# Side-chain changes in a minibinder against a Fusobacterium EIIA protein

The target is the ascorbate-specific PTS system EIIA component from Fusobacterium.

Target sequence: MLKNAVKGRVNIVENVNDWKEAITLAAKPLVEDGSVENSYIDAMIANVNKFGTYIVIAPKVAMPHSRPEDGVNKNCVSLLKVNEGVLFEGEEEKVYVFFVLGAVNSDSHIETLMELMELIEDEEKIDEIIEAGNVQEIMDLI

Starting binder sequence: SEEEERRERAREVYLRFLRLVAIALMGGRRSRGLPLVSEEEFVRVLKEQIDFMPPFVREEARREAEELLEEYREEERRRREEEERRR

This is the structural model for those sequences.
């Protein structure tokens, strides 16, 4: 379930220097718990440089991810909210919510992925997450 | 059977995921004003997502990708026509 998957991996920061720092900070709890290697962060950044902003999958939301070979040890997901938002080059709207996703084999995390997709598509719920004042309020919303 | 139901759920989840990635590649929304990724990059990214899927999903995912490619081409045509009108 999504709530259990992100538990202990939800963070809020006021601002970041750029989208690279946002991805790095979003992935940091997953590096610390051994779910992904630092190489996974490098791969996600390289993907954006190579393919553009394909990770901005809904208004205000990005879902950075890469291949399991790039450094995923176990299925995982994190959530970073950046209160001031992050503007990707060439975008007109800021991204506030970053879900880093790591998958080694998606069979065992299908329900979590379904819940994540439903959440990302729910603009009202995303707006509530953006307005949340602390991590517990975010946890109550998911 | 339970296994058939699990496989059907998996197909639905993976196809939904693929569609979200494709929409993001098409610039998310037309109001963004961003140039499209090239067709080559669009196809490459979708292929990479499909390669991570369980084998029993891949054939249907490839068919979905073909439909998404047609949506990409239609979006590309719309943007070209809009640029020509602005000249």
């Amino acid at each position: 379930m999504l709530k259990n998957a992100v538990k202990g991996r939800v963070n809020i920061v006021e601002n970041v220097n750029d989208w690279k720092e946002a991805i790095t900070l979003a992935a940091k709890p997953l590096v610390e718990d051994g779910s992904v290697e630092n190489s996974y962060i490098d791969a996600m950044i390289a993907n954006v440089n190579k393919f553009g902003t394909y990770i901005v999958i809904a208004p205000k939301v990005a879902m950075p991810h890469s291949r399991p070979e790039d450094g995923v040890n176990k299925n995982c997901v994190s959530l970073l909210k950046v209160n001031e938002g992050v503007l990707f080059e060439g975008e007109e709207e800021k991204v506030y919510v970053f879900f880093v996703l790591g998958a080694v084999n998606s069979d065992s995390h299908i329900e979590t992925l379904m819940e994540l997709m439903e959440l990302i598509e729910d603009e009202e719920k995303i707006d509530e997450i953006i307005e949340a004042g602390n991590v517990q309020e975010i946890m109550d919303l998911i | 059977s339970e296994e058939e139901e699990r496989r059907e759920r998996a197909r639905e989840v993976y196809l939904r995921f693929l569609r979200l990635v494709a929409i993001a590649l098409m610039g998310g929304r037309r109001s963004r004003g961003l140039p499209l990724v090239s067709e080559e990059e669009f196809v490459r990214v979708l292929k990479e997502q499909i390669d991570f899927m369980p084998p029993f999903v891949r054939e249907e995912a490839r068919r979905e990708a073909e439909e998404l490619l047609e949506e990409y081409r239609e979006e590309e045509r719309r943007r070209r026509e809009e640029e020509e009108r602005r000249r």

All structures and effects on binding described here are computed predictions, not measurements.

## Trial 1: p.Ser31Lys

The starting design is the first parent. Its Ser31, in a loop, only grazes target Glu92. Replacing it with lysine makes no appreciable difference to the prediction. Lys31 finds no lasting partner, which suggests that a positive charge near an acidic loop is of little use unless it settles into a pairing.

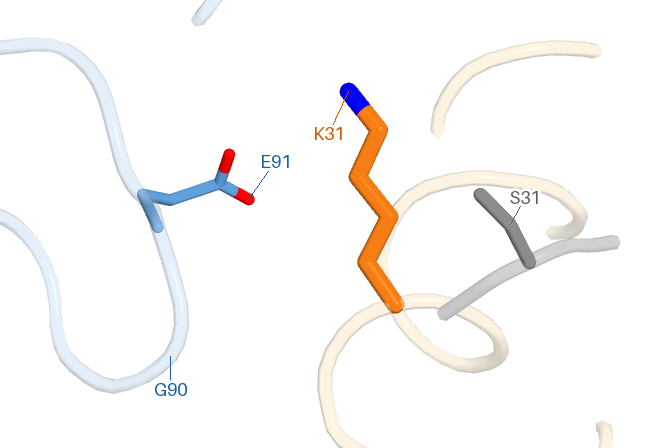
The p.Ser31Lys site near target Gly90 and Glu91, with the old binder overlaid on the new pose; the old side chain is gray, the new one orange and target residues blue. In every panel, a dashed line is a polar contact in that particular model; the description keeps to bonds found in a majority of the models.

## Trial 2: p.Phe52Glu

Binder Phe52, in helix 2, lies against target Arg67 and Pro68. With glutamate here, the design comes out level with the parent. Glu52 only brushes target His65, Ser66, Arg67 and Asn105, while binder Tyr14 gains contact with target Ile110. The aromatic ring appears dispensable, and the acid forms no salt bridge in its place.

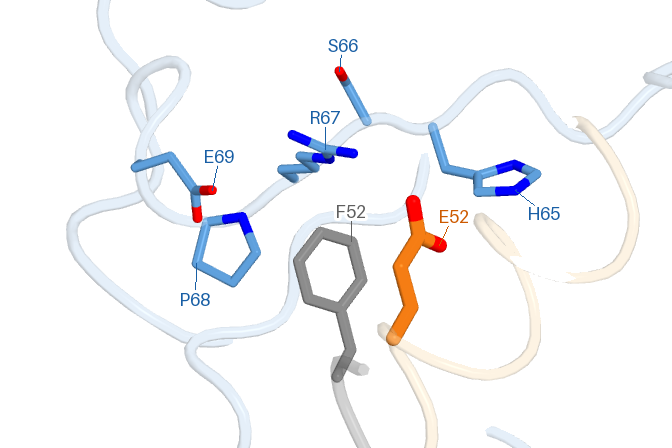
The p.Phe52Glu change beside target His65, Arg67 and Pro68.

## Trial 3: p.Leu34Thr/p.Arg44Asn

Binder Leu34, in the loop, skims target Gly90, and Arg44, in helix 2, sits near the similarly charged target Lys50. The paired changes are computed to be neutral. Thr34 remains marginal to the interface, and Asn44 has no stable partner. Removing a likely repulsion brings no evident benefit in this combination.

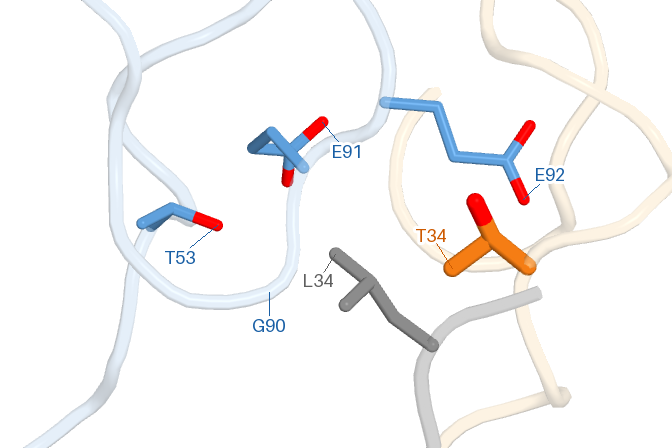
The p.Leu34Thr change near target Thr53, Gly90 and Glu91.

## Trial 4: p.Leu34His/p.Phe52Leu

This trial changes binder Leu34, at the fringe of target Gly90, and Phe52, which rests on target Arg67 and Pro68. The calculation has no clear preference between variant and parent. His34 contacts and hydrogen-bonds to target Glu91, while Leu52 retains only Arg67. The binder also repositions, and its Tyr14 gains a hydrogen bond to the backbone of target Ser106. Gains and losses may cancel.

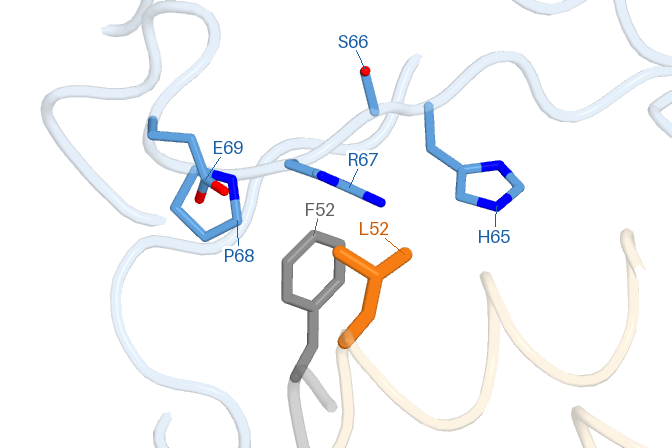
The p.Phe52Leu change beside target Arg67 and Pro68.

## Trial 5: p.Arg44Glu/p.Phe52Asp

Acids replace binder Arg44, near target Lys50, and Phe52, against target Arg67 and Pro68. The pair is computed to be favorable, and this variant becomes the parent.

Glu44 forms a salt bridge with target Lys50 and leans on Phe51, while Asp52 lies against target Arg67 and pairs with its charge. Binder Tyr14 also reaches target Leu113. Charge complementarity is the likely reason, since the earlier Asn44, Glu52 and Leu52 formed no such bridges. Neither change is tested alone, so the credit belongs to the pair.

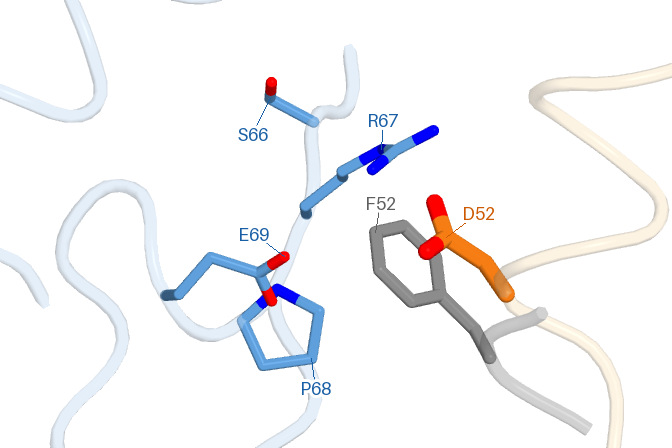
The p.Phe52Asp change beside target Arg67, Pro68 and Glu69.

## Trial 6: p.Ala10Leu

Binder Ala10, in helix 1, touches target Ile110. Leucine at this position is disfavored by the calculation. It still meets Ile110, but binder Leu20 loses target Met117, and the bridge from binder Asp52 to target Arg67 disappears. Accommodating this side chain may disturb the fit farther along the interface.

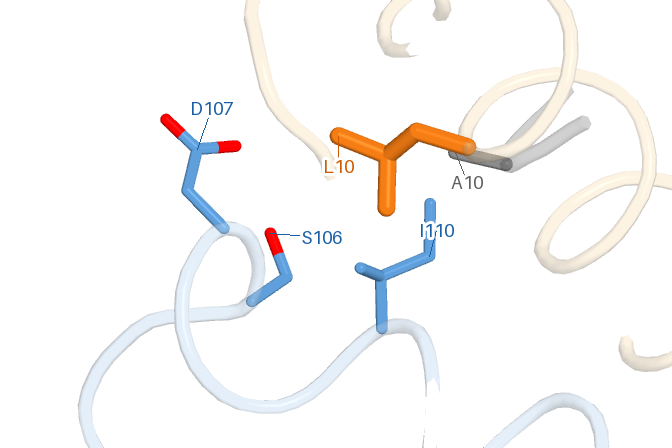
The p.Ala10Leu change near target Ser106, Asp107 and Ile110.

## Trial 7: p.Ala10Phe

Phenylalanine now replaces the same binder alanine next to target Ile110. The predicted result is essentially unchanged from the parent. Phe10 keeps that contact, binder Val13 gains target Met117, and binder Arg29 forms a salt bridge with target Glu93. Bulk alone therefore cannot explain the leucine result; shape may matter, although the local contacts do not show how.

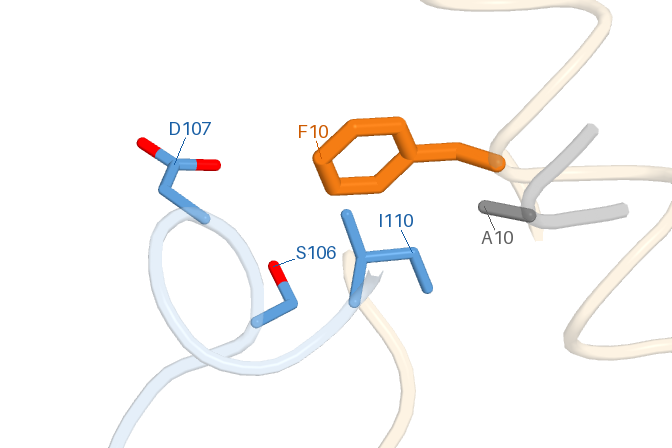
The p.Ala10Phe change near target Ser106, Asp107 and Ile110.

## Trial 8: p.Ser31Ala

This change removes the hydroxyl of binder Ser31, which makes fleeting contact with target Glu92. Variant and parent come out about even. Like lysine before it, alanine has no persistent target partner, so the side chain here seems to contribute little.

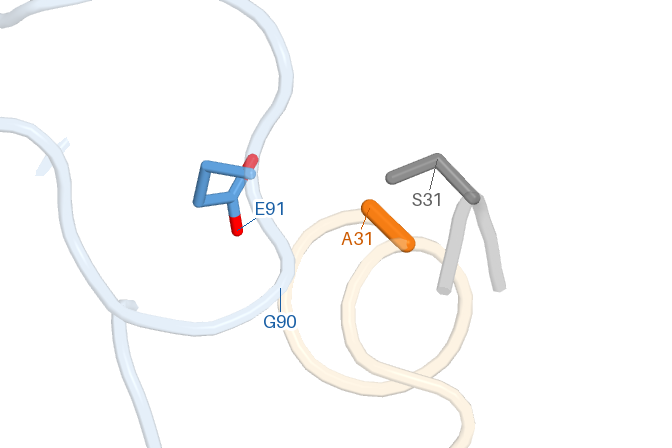
The p.Ser31Ala site near target Gly90 and Glu91, with the old binder overlaid on the new pose.

## Trial 9: p.Leu20Phe

Binder Leu20, in helix 1, rests against target Met117. The phenylalanine variant comes out behind in the prediction. Its ring keeps Met117 and extends to target Glu121, so lost contact is not the explanation. A large, rigid nonpolar group may be poorly suited to a spot bordered by a carboxylate.

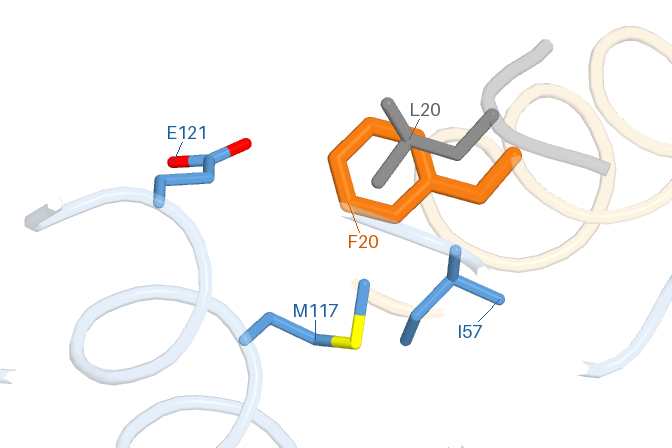
The p.Leu20Phe change among target Ile57, Met117 and Glu121.

## Trial 10: p.Phe17Gln/p.Leu34Glu

Binder Phe17, in helix 1, nestles among target Met63, His65 and Met117, whereas Leu34 only skims target Gly90. Changing both is computed to be unfavorable. Gln17 makes glancing contact with target Met63, His65 and Leu113, Glu34 has no regular partner, and binder Leu20 loses target Met117. Loss of the ring is a plausible cause, but an acid at 34 could also be unwelcome near the target's acidic loop.

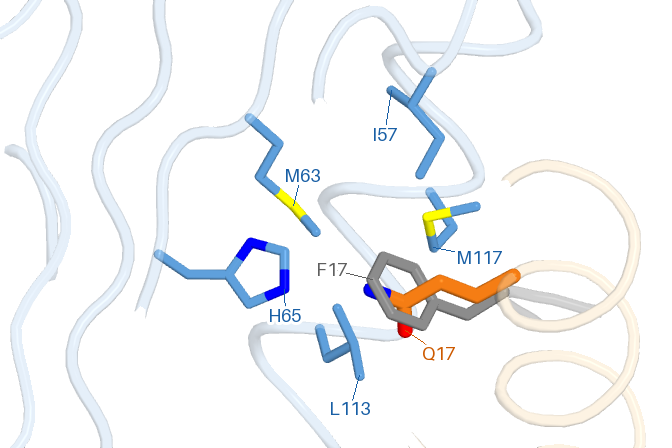
The p.Phe17Gln change among target Met63, His65, Leu113 and Met117.

## Trial 11: p.Val45Glu

Binder Val45, in helix 2, sits against the rings of target Phe51 and Tyr54. The calculation disfavors glutamate here. Glu45 retains only Phe51, and the binder loses its Glu44 bridge to target Lys50, its Gln49 hydrogen bond to target His65 and its Leu20 contact with target Met117.

New contacts from binder Leu20, Leu25 and Glu48, to target Ile57, Phe51 and Arg67 respectively, do not compensate. A charge on this aromatic patch probably unsettles the seating of helix 2.

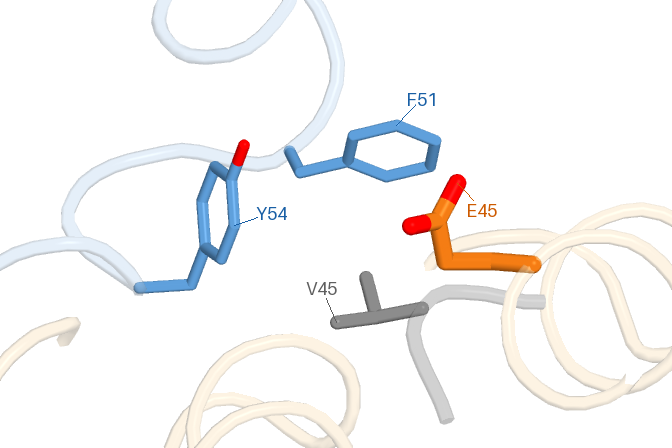
The p.Val45Glu change beside target Phe51 and Tyr54.

## Trial 12: p.Phe17Glu

Glutamate replaces binder Phe17 where it meets target Met63, His65 and Met117, this time with no accompanying change. The variant comes out far behind, and the prediction cannot place the binder reliably. No new contacts can be described. The likely problem is exchanging a well-fitted ring for a charge that must shed water to sit between methionines.

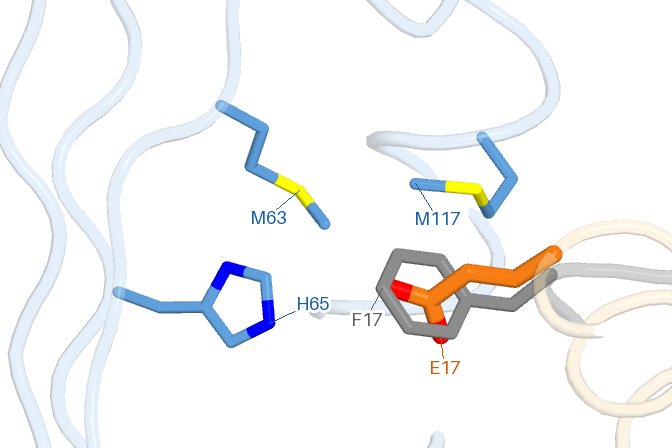
The p.Phe17Glu site with target Met63, His65 and Met117.

## Trial 13: p.Ala24Leu

The methyl group of binder Ala24, in helix 1, touches target Tyr54. Leucine is computed to be strongly unfavorable, and no dependable binding arrangement emerges. Helix 1 probably approaches the target too closely here to leave room for a larger side chain, even a nonpolar one.

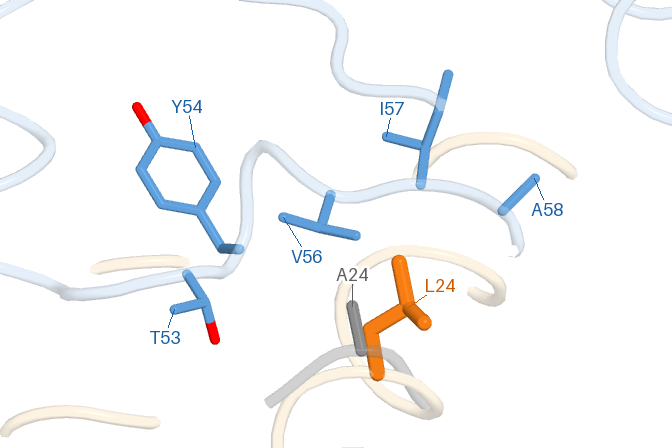
The p.Ala24Leu site near target Tyr54, Val56 and Ile57.

## Trial 14: p.Pro55Glu

Binder Pro55, in helix 3, makes only slight contact with target Ser106. Glutamate is neither favored nor disfavored by the calculation. It holds no consistent target contact, as would be expected of a peripheral position where a charge can remain in water.

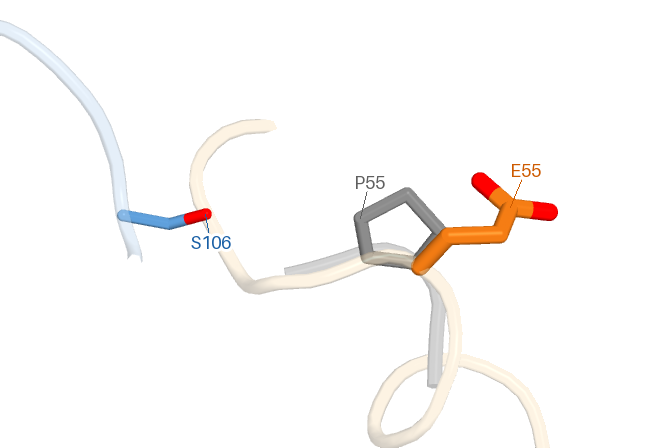
The p.Pro55Glu change near target Ser106.

## Trial 15: p.Leu20Ser

Serine replaces binder Leu20, the neighbor of target Met117. The prediction stays about level with the parent. Ser20 touches target Ile57, and contacts along helix 1 redistribute: binder Val13 gains target Met117, Ala10 trades target Ile110 for Met114, and Arg9 pairs with target Glu118. These adjustments may offset the missing leucine. Position 20 seems to tolerate shrinking more readily than enlargement.

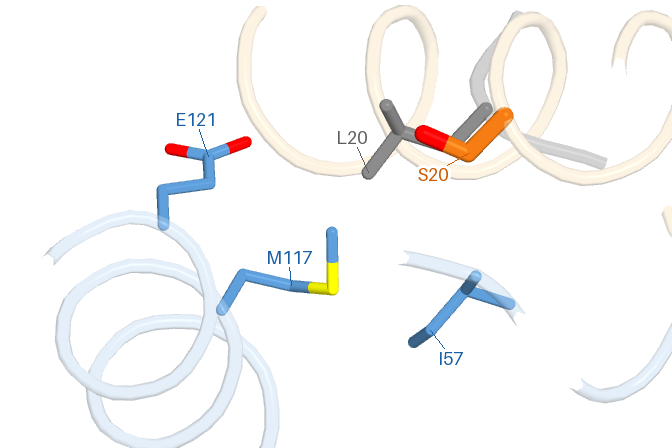
The p.Leu20Ser change among target Ile57, Met117 and Glu121.

## Trial 16: p.Arg6Phe

Binder Arg6, in helix 1, forms a salt bridge with target Glu111. Phenylalanine is strongly favored by the calculation, and the variant becomes the parent.

Phe6 lies across target Ile110 and Met114. Binder Val13 gains target Met117, Phe17 gains target Ile57, and Pro54 gains target Ile110. Meanwhile, binder Ala10, Val13 and Phe17 lose target Ile110, Leu113 and His65, respectively. Covering the nonpolar face of this target helix is probably worth more than an exposed ion pair, whose attraction is weakened by water.

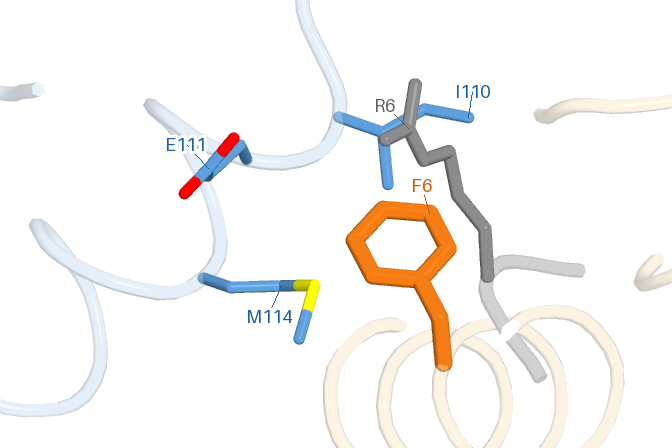
The p.Arg6Phe change beside target Ile110, Glu111 and Met114.

## Trial 17: p.Arg29Gly

In the parent, binder loop residue Arg29 hydrogen-bonds to the backbone of target Val56 and contacts Ala58. With glycine, the design falls far behind in the prediction. Gly29 only brushes target Gly90 and Glu91. Removing the long side chain probably costs the loop an anchor, and the flexibility of glycine may loosen it further.

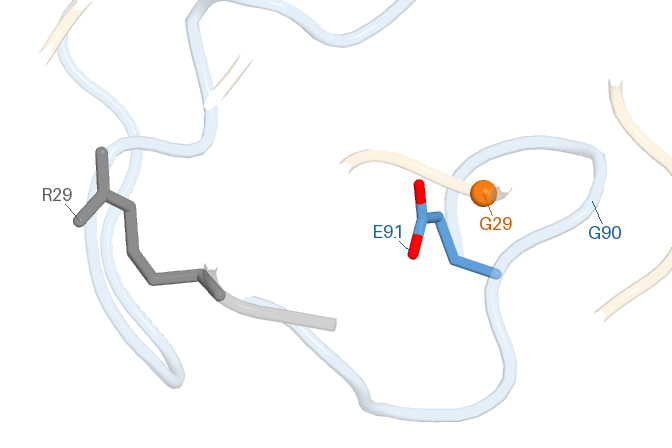
The p.Arg29Gly site near target Gly90 and Glu91, with the old binder overlaid on the new pose.

## Trial 18: p.Gln49Glu

Binder Gln49, in helix 2, hydrogen-bonds to target His65. The glutamate variant comes out ahead and is carried forward as the parent. Glu49 preserves the hydrogen bond and also fits closely against the histidine. A carboxylate of nearly the same shape as the amide may be a better acceptor for the imidazole. The predicted gain comes despite binder Asp52 now lying near the negative charge of target Glu69.

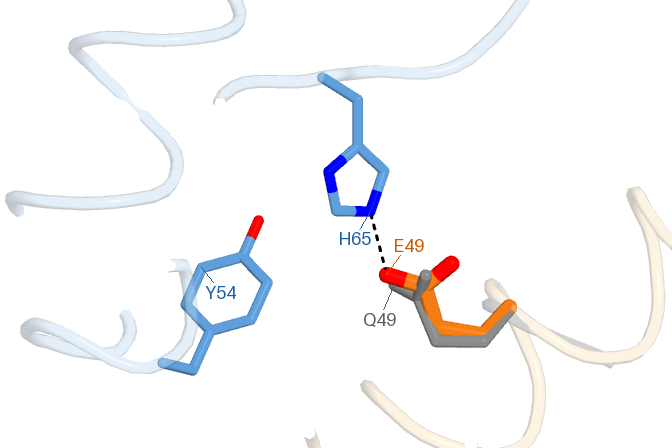
The p.Gln49Glu change beside target Tyr54 and His65.

## Trial 19: p.Ala24Thr

Threonine replaces binder Ala24, which adjoins target Tyr54. The change is computed to be unfavorable. Thr24 keeps Tyr54 and adds a hydrogen bond to the backbone of target Val56, so the contacts alone do not explain the decline. Together with the leucine result, it suggests a cramped site where even modest branching costs more than a hydrogen bond returns.

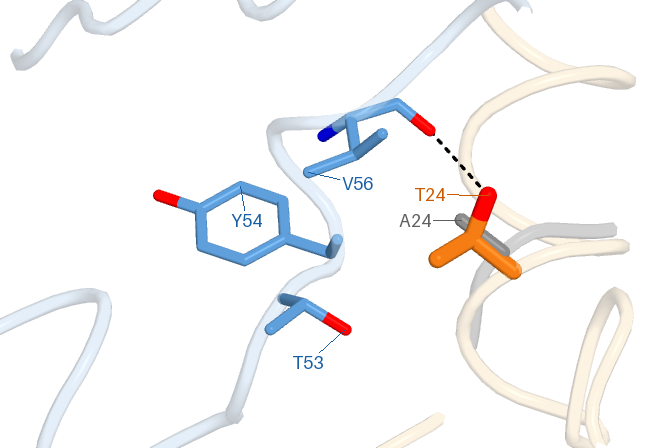
The p.Ala24Thr change near target Thr53, Tyr54 and Val56.

## The design with p.Arg6Phe/p.Arg44Glu/p.Gln49Glu/p.Phe52Asp

The best design overall is the variant from trial 18. It comes out far ahead of the starting design, and its interface is predicted with confidence.

Final binder sequence: SEEEEFRERAREVYLRFLRLVAIALMGGRRSRGLPLVSEEEFVEVLKEEIDDMPPFVREEARREAEELLEEYREEERRRREEEERRR

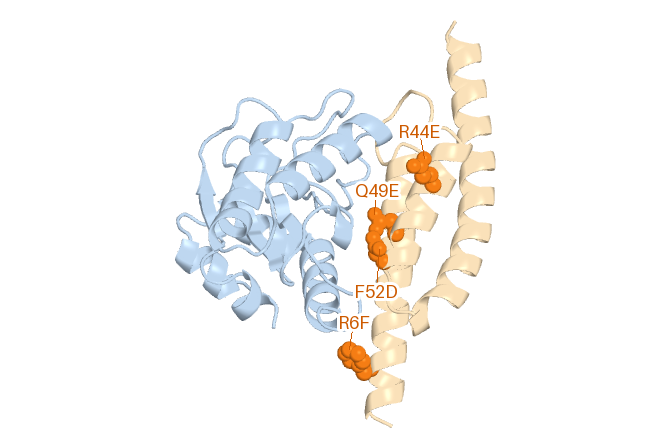
The whole final complex, with the target pale blue, the binder pale orange and side chains that differ from the start shown as orange spheres.

## What the predictions favor against this target

The predictions favor nonpolar cover along the target helix bearing Ile110, Leu113, Met114 and Met117. Binder Phe6 supplies this more effectively than arginine, alongside the untested Val13 and Tyr14. Binder Phe17 is best kept aromatic among target Ile57, Met63, His65 and Met117. Around target Phe51 and Tyr54, the preference is for compact nonpolar side chains, with alanine at binder position 24 and valine at 45.

Acids are favored opposite the target's basic residues: binder Glu49 at His65, and Glu44 and Asp52, supported only as a pair, at Lys50 and Arg67. Binder Arg29 is worth retaining, although its modelled partner varies and is target Glu93 in the final complex. Binder Arg16 pairs with target Glu121 but is untested. Binder positions 31 and 55 appear permissive.

The calculations argue against acids at binder positions 17 and 45, enlargement at 20 or 24, leucine at 10 and glycine at 29. Throughout, a new contact appears to help only when the side chain also suits the space and polarity around it.